Researcher: The target is the ribonuclease P protein component from Thermodesulfobacteriota.

Target sequence: MSFAVSLSFPKELKIRTNSEYEEIFGKSKRLSTDHFNILFAPNSLGYPRVGLVVGKKAVPGAVERNRVKRVLREVFRLNKSLFGSMDVVFVAKKGSEKLDYSLARKEIEEIVRSKLS

Starting binder: NKKEKFIKKLEKLTEDMIEMMEAFMDFDPEELDEEAEEIIKALKAALKKGNPKKARALLRLLMRLSRSRIIKKMIKMFKKEFDEMIEDYENQ

Predicted structure:
Amino acid sequence: MSFAVSLSFPKELKIRTNSEYEEIFGKSKRLSTDHFNILFAPNSLGYPRVGLVVGKKAVPGAVERNRVKRVLREVFRLNKSLFGSMDVVFVAKKGSEKLDYSLARKEIEEIVRSKLS
Amino acid sequence: NKKEKFIKKLEKLTEDMIEMMEAFMDFDPEELDEEAEEIIKALKAALKKGNPKKARALLRLLMRLSRSRIIKKMIKMFKKEFDEMIEDYENQ
């Protein structure tokens, strides 16, 4: 019964379908950092959802792409209050594979707090 | 100096758009054809020459060329930012 933390990133928190992404692009605002494009769109769910997009041109190696996704998933999962009731899409740029959790969280938190406060 | 900074902002916006388009090609597979690549090249060249209005026209053409709904809406989002930057620059 104490598995809530390991299951705190359940399927309903993920943005997956083309239809969901189309809707998000239609109403989102964009923030840009050195290593990410970040889209934010209000939702009515009362909790945040996340999309993780790491393209082959930005991060050519499959292992590195999976690691970037894992880092971003942890930033989202451990900092949900930062995002409120928003759909959030992280789009990785070149060089994002060089960031660990601490560096990625700092970069993302900094831009989110400066632009959404 | 002001124009130089303005053009650099548009160049950065264009680079962000291209990176996002490339990231979503794997997700919504629509190949960039040769025509789209030539339009992107011409758009970058127009900005290098300090011609943001030509770049805006080329961006509109790129949006119309795209057949992917996701990519078309993405370009529309970037075009809105592009138009706002031009309008702001022209109204200062």

All structures and outcomes here are computed predictions, untested by experiment.

The first mutant combines E22->D and F24->Y. Binder E22 touches target K57, and binder F24 nestles among target Y21, F25, V53 and V91. Is it predicted to bind worse than the starting design?

Modeller: Yes, far worse. Binder D22 gains a salt bridge to K57, but Y24 keeps only F25. A hydroxyl may suit this greasy patch poorly, though either replacement could be responsible.

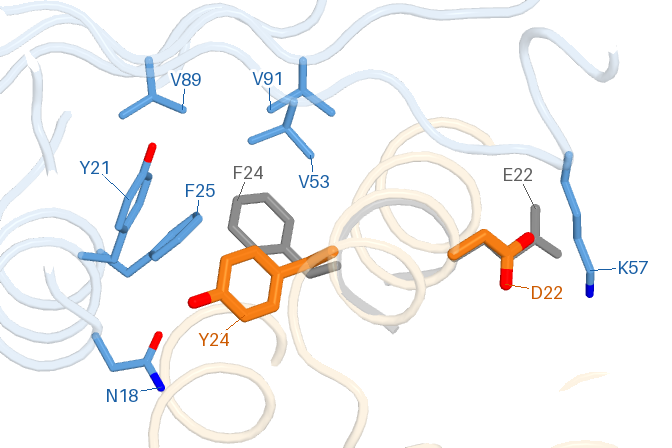
Binder F24->Y and E22->D near target Y21, F25 and K57, with old side chains gray, new ones orange and target residues blue. Only one of the repeated predictions is pictured each time, with dashes for its possible hydrogen bonds; only those that persist from model to model count as bonds in the text.

Researcher: Binder M20 lies against target F25, N37, L39 and V91. Is predicted binding impaired by M20->D?

Modeller: Yes, severely. Aspartate hydrogen-bonds to N37 but loses F25 and L39. Burying a charge among hydrophobic residues is probably costly.

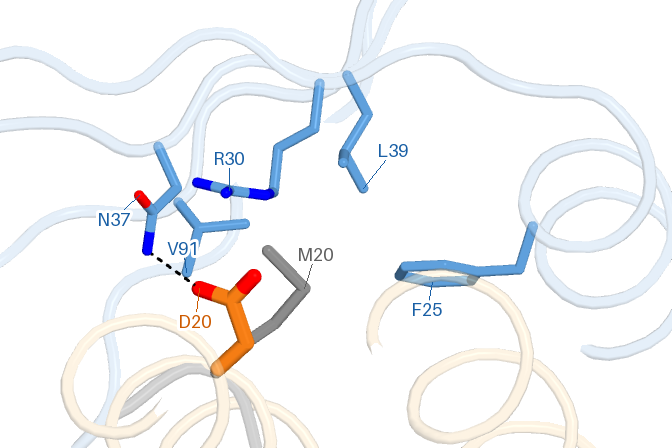
M20->D with target F25, N37, L39 and V91.

Researcher: Binder D16 forms salt bridges with target R30 and K93 and hydrogen bonds with S32 and N37. Does D16->S sacrifice predicted strength?

Modeller: Yes, it does. Serine only grazes R30, S32 and N37, and is presumably too short and too neutral to hold this network.

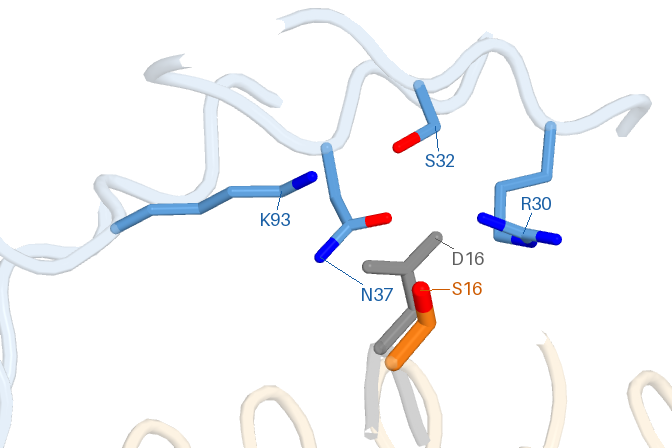
D16->S with target R30, S32, N37 and K93.

Researcher: Binder L13 just brushes target R30. Is the L13->Y mutant expected to bind worse?

Modeller: Yes, worse. Tyrosine touches R30 just as lightly, so the contacts don't explain the decline.

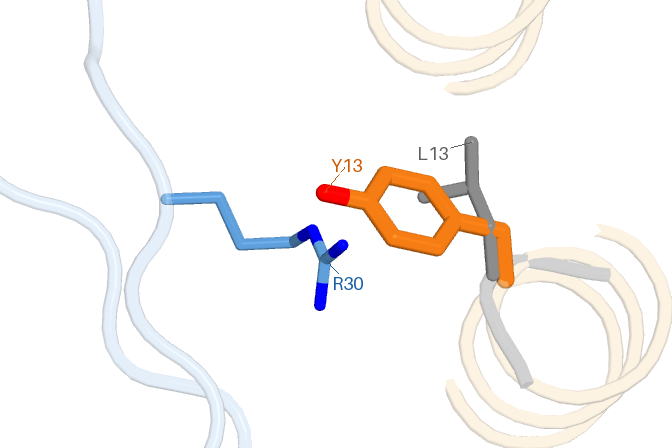
L13->Y beside target R30.

Researcher: Binder M74, on the fourth helix, rests on target F25. Does M74->L impair modelled binding?

Modeller: Not at all; it's enhanced, making this the current lead. Leucine keeps the F25 contact, while a few contacts elsewhere lapse. Its less flexible side chain may settle against the ring more readily.

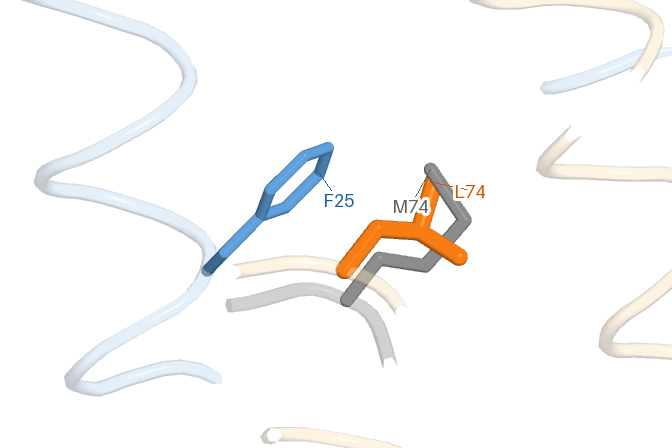
M74->L beside target F25.

Researcher: Back to binder D16, which pairs with target R30 and K93. Does D16->E cost predicted strength?

Modeller: Yes. The salt bridges and S32 hydrogen bond survive, but close packing with R30 and N37 goes. Length apparently matters as well as charge.

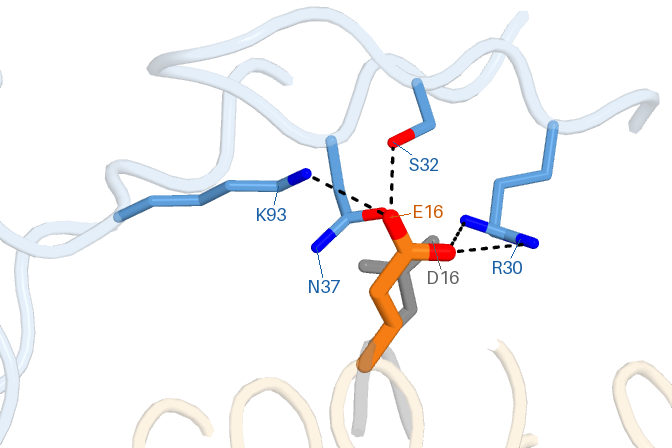
D16->E with target R30, S32, N37 and K93.

Researcher: Next, D16->Y at that same polar cluster comes with E19->Y, where the binder's glutamate touches target K93. Is this predicted to be worse than the current lead?

Modeller: Yes, far worse, and its placement on the target is too uncertain to read contacts. Losing the aspartate could be part of it, but the replacements can't be separated.

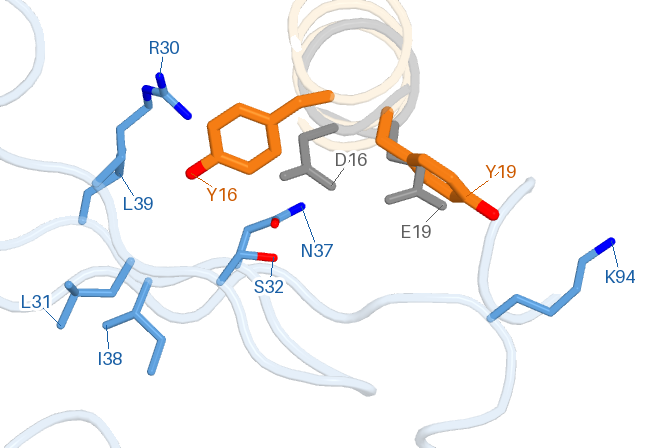
D16->Y and E19->Y near target R30, S32 and N37.

Researcher: Binder R69 forms a salt bridge with target E22, and binder K73 touches target E22 and F25. Do R69->V and K73->Y impair predicted binding?

Modeller: Yes, badly. Both new residues touch the same partners, but the salt bridge is gone. The target's glutamate probably favors positive charge nearby.

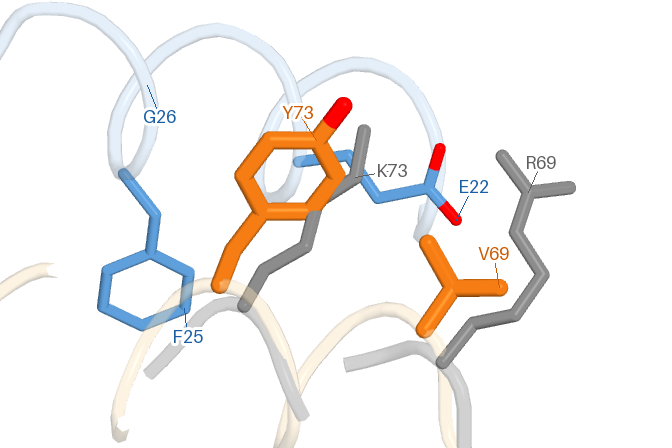
R69->V and K73->Y with target E22 and F25.

Researcher: Binder A23 sits lightly against target V53, G55 and V91. Does A23->I give up strength in the prediction?

Modeller: Yes, a great deal. Isoleucine presses on V53 and G55, while binder D26 loses its hydrogen bond to the backbone of target K56. The added bulk may nudge the helix out of place.

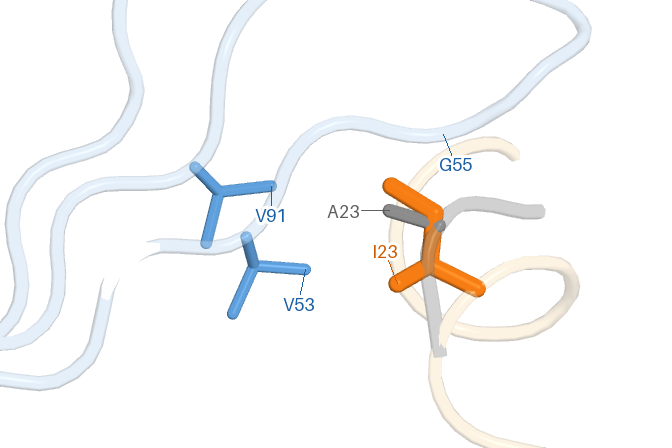
A23->I with target V53, G55 and V91.

Researcher: Binder E22 touches target K57, and binder D26 makes that K56 bond. Is a mutant with E22->I and D26->W expected to bind worse?

Modeller: Yes, much worse. I22 still touches K57, but W26 finds no lasting partner. Removing acids beside this lysine-rich target loop plausibly hurts, though their shares are unknown.

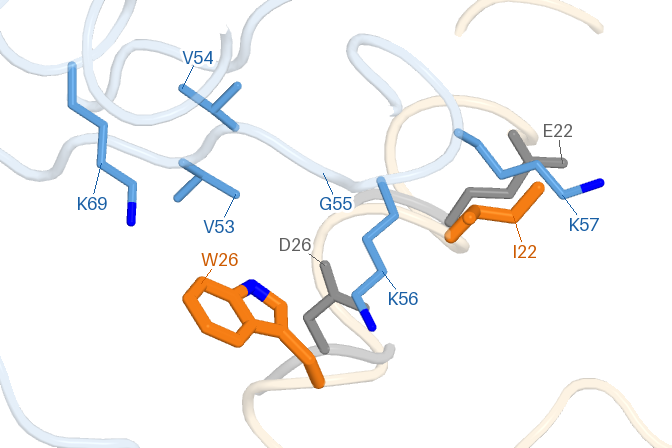
E22->I and D26->W near target K56 and K57.

Researcher: Binder K80 has no consistent contact with the target. Is modelled binding impaired by K80->R?

Modeller: No, it's about the same, and the current lead stays. Arginine hydrogen-bonds to the backbone of target F25, perhaps gaining little because water can supply that bond too.

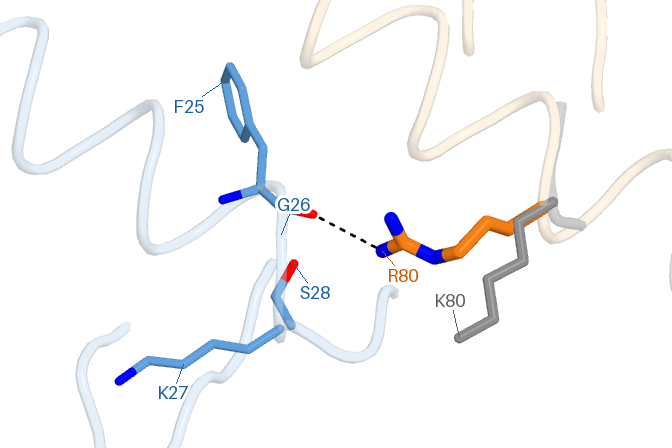
K80->R near target F25, G26 and S28.

Researcher: Binder E19 touches target K93, and binder I70 meets target N18, Y21, E22 and F25. Do E19->N and I70->L sacrifice predicted strength?

Modeller: No, strength improves, and both join M74->L in the current lead. N19 still touches K93 and adds hydrogen bonds to target N37 and the A92 backbone. L70 keeps its predecessor's partners except N18. The new bonds are an appealing explanation, but neither replacement appears alone.

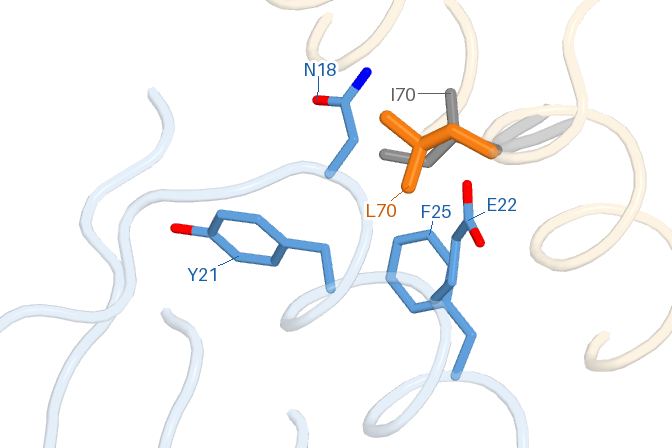
I70->L with target N18, Y21, E22 and F25.

Researcher: Binder I39, on the second helix, makes no stable target contact. Is the I39->V mutant predicted to be worse?

Modeller: No, it is roughly equivalent and isn't kept. Valine also stays clear of the target, which probably explains the indifference.

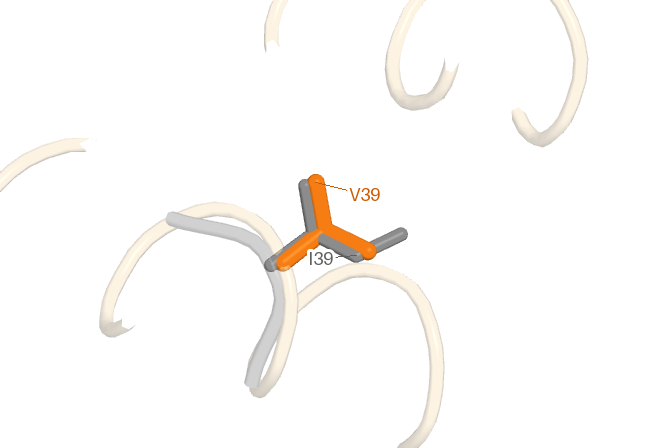
I39->V, with no target residue close enough to draw.

Researcher: D16->N changes the binder's partner for target R30 and K93, alongside M77->H, where the methionine lies on target F25 and L39. Is expected binding impaired?

Modeller: Yes, impaired. N16 hydrogen-bonds to target S32 and K93 but cannot form salt bridges. H77 swaps hydrophobic packing for a hydrogen bond to the F25 backbone. Either loss could matter.

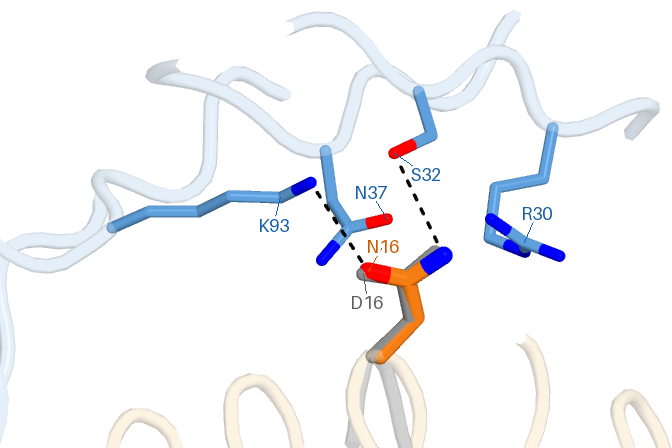
D16->N with target R30, S32, N37 and K93.

Researcher: Binder K80 still lacks a regular partner. Does K80->R sacrifice predicted strength in the current lead?

Modeller: No, strength is about level, and lysine stays. The same bond to the target's F25 backbone appears, again without clear benefit.

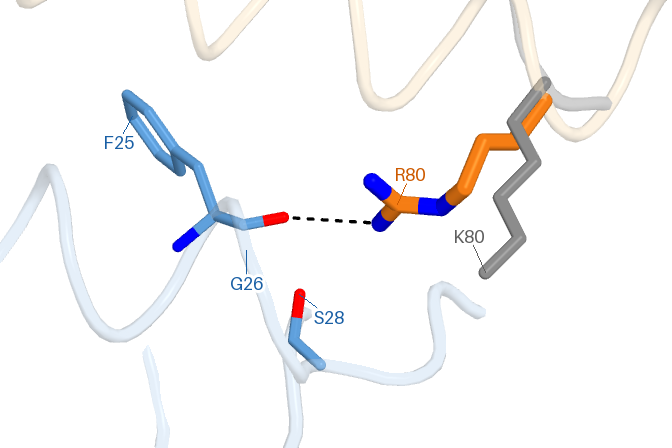
K80->R beside target F25, G26 and S28.

Researcher: Binder F24 contacts target Y21, F25 and V53, and binder L70 contacts target Y21, E22 and F25. With F24->M and L70->Q, is predicted binding worse?

Modeller: Yes, far worse. M24 retains only F25 and Q70 only E22, while binder K73 and L74 also lose F25. Together the replacements seem to undo the packing around the target's aromatic rings.

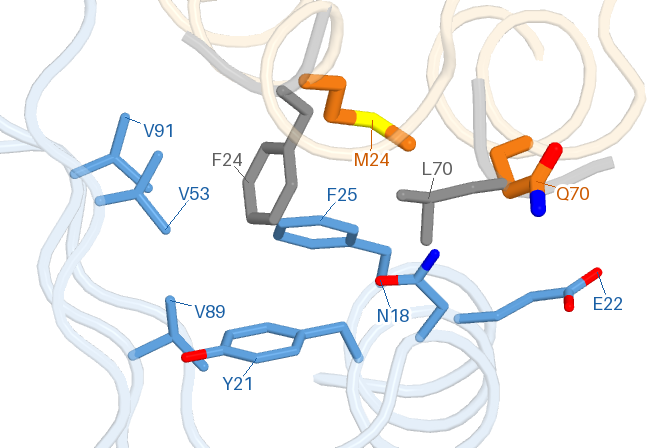
F24->M and L70->Q with target Y21, E22, F25 and V53.

Researcher: Binder A23 skims target V53, G55 and V91, and binder D28, in a loop, skims target N18. Do A23->V and D28->H impair modelled binding?

Modeller: Yes, they do. V23 meets V53 and H28 hydrogen-bonds to N18, but binder D26 lets go of target K56. This echoes the isoleucine mutant and suggests crowding at position 23, although the histidine may contribute.

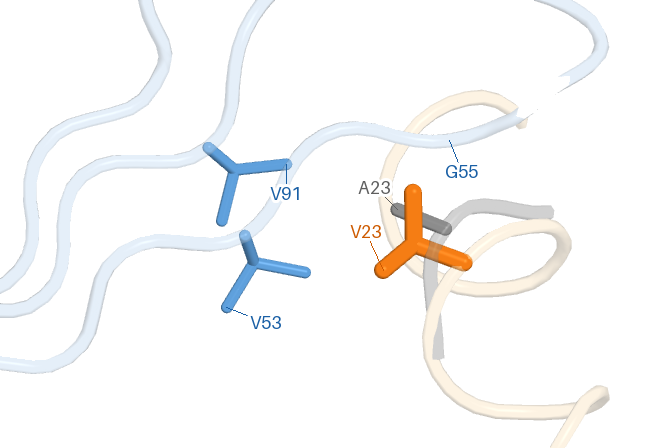
A23->V with target V53, G55 and V91.

Researcher: Which design comes out best, and what does this target want?

Modeller: The best carries M74->L, E19->N and I70->L. It is predicted to bind better than the start, with a confidently modelled interface.

Final binder: NKKEKFIKKLEKLTEDMINMMEAFMDFDPEELDEEAEEIIKALKAALKKGNPKKARALLRLLMRLSRSRLIKKLIKMFKKEFDEMIEDYENQ

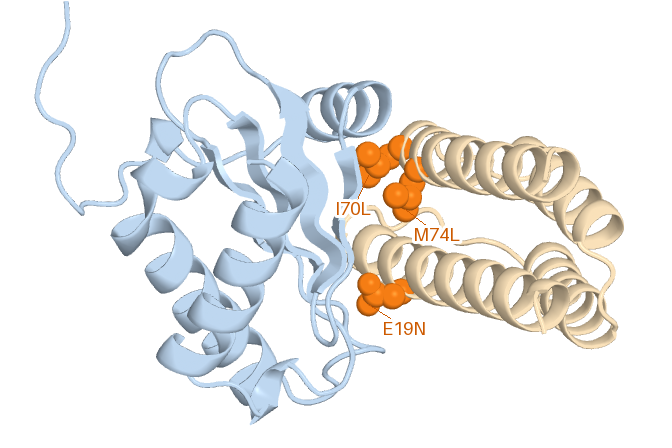
The whole final complex, with the target pale blue, the binder pale orange and side chains that differ from the start as orange spheres.

Modeller: The predictions favor a hydrophobic center on the binder's first and fourth helices: M20, F24, L70, L74 and M77, covering target Y21, F25, V53, L39 and V91. Beside it, they favor a small residue at binder position 23.

Around that center, they favor aspartate at binder 16 for target R30, S32, N37 and K93, where even glutamate falls short. Evidence from paired replacements also supports binder N19 near target N37 and A92, binder E22 and D26 by target K57 and K56, and binder R69 and K73 by target E22.

The predictions argue against polar groups in the hydrophobic center, extra bulk at position 23, and trading the surrounding charges for hydrophobic side chains. An added hydrogen bond does not reliably help, especially when it comes at the expense of packing.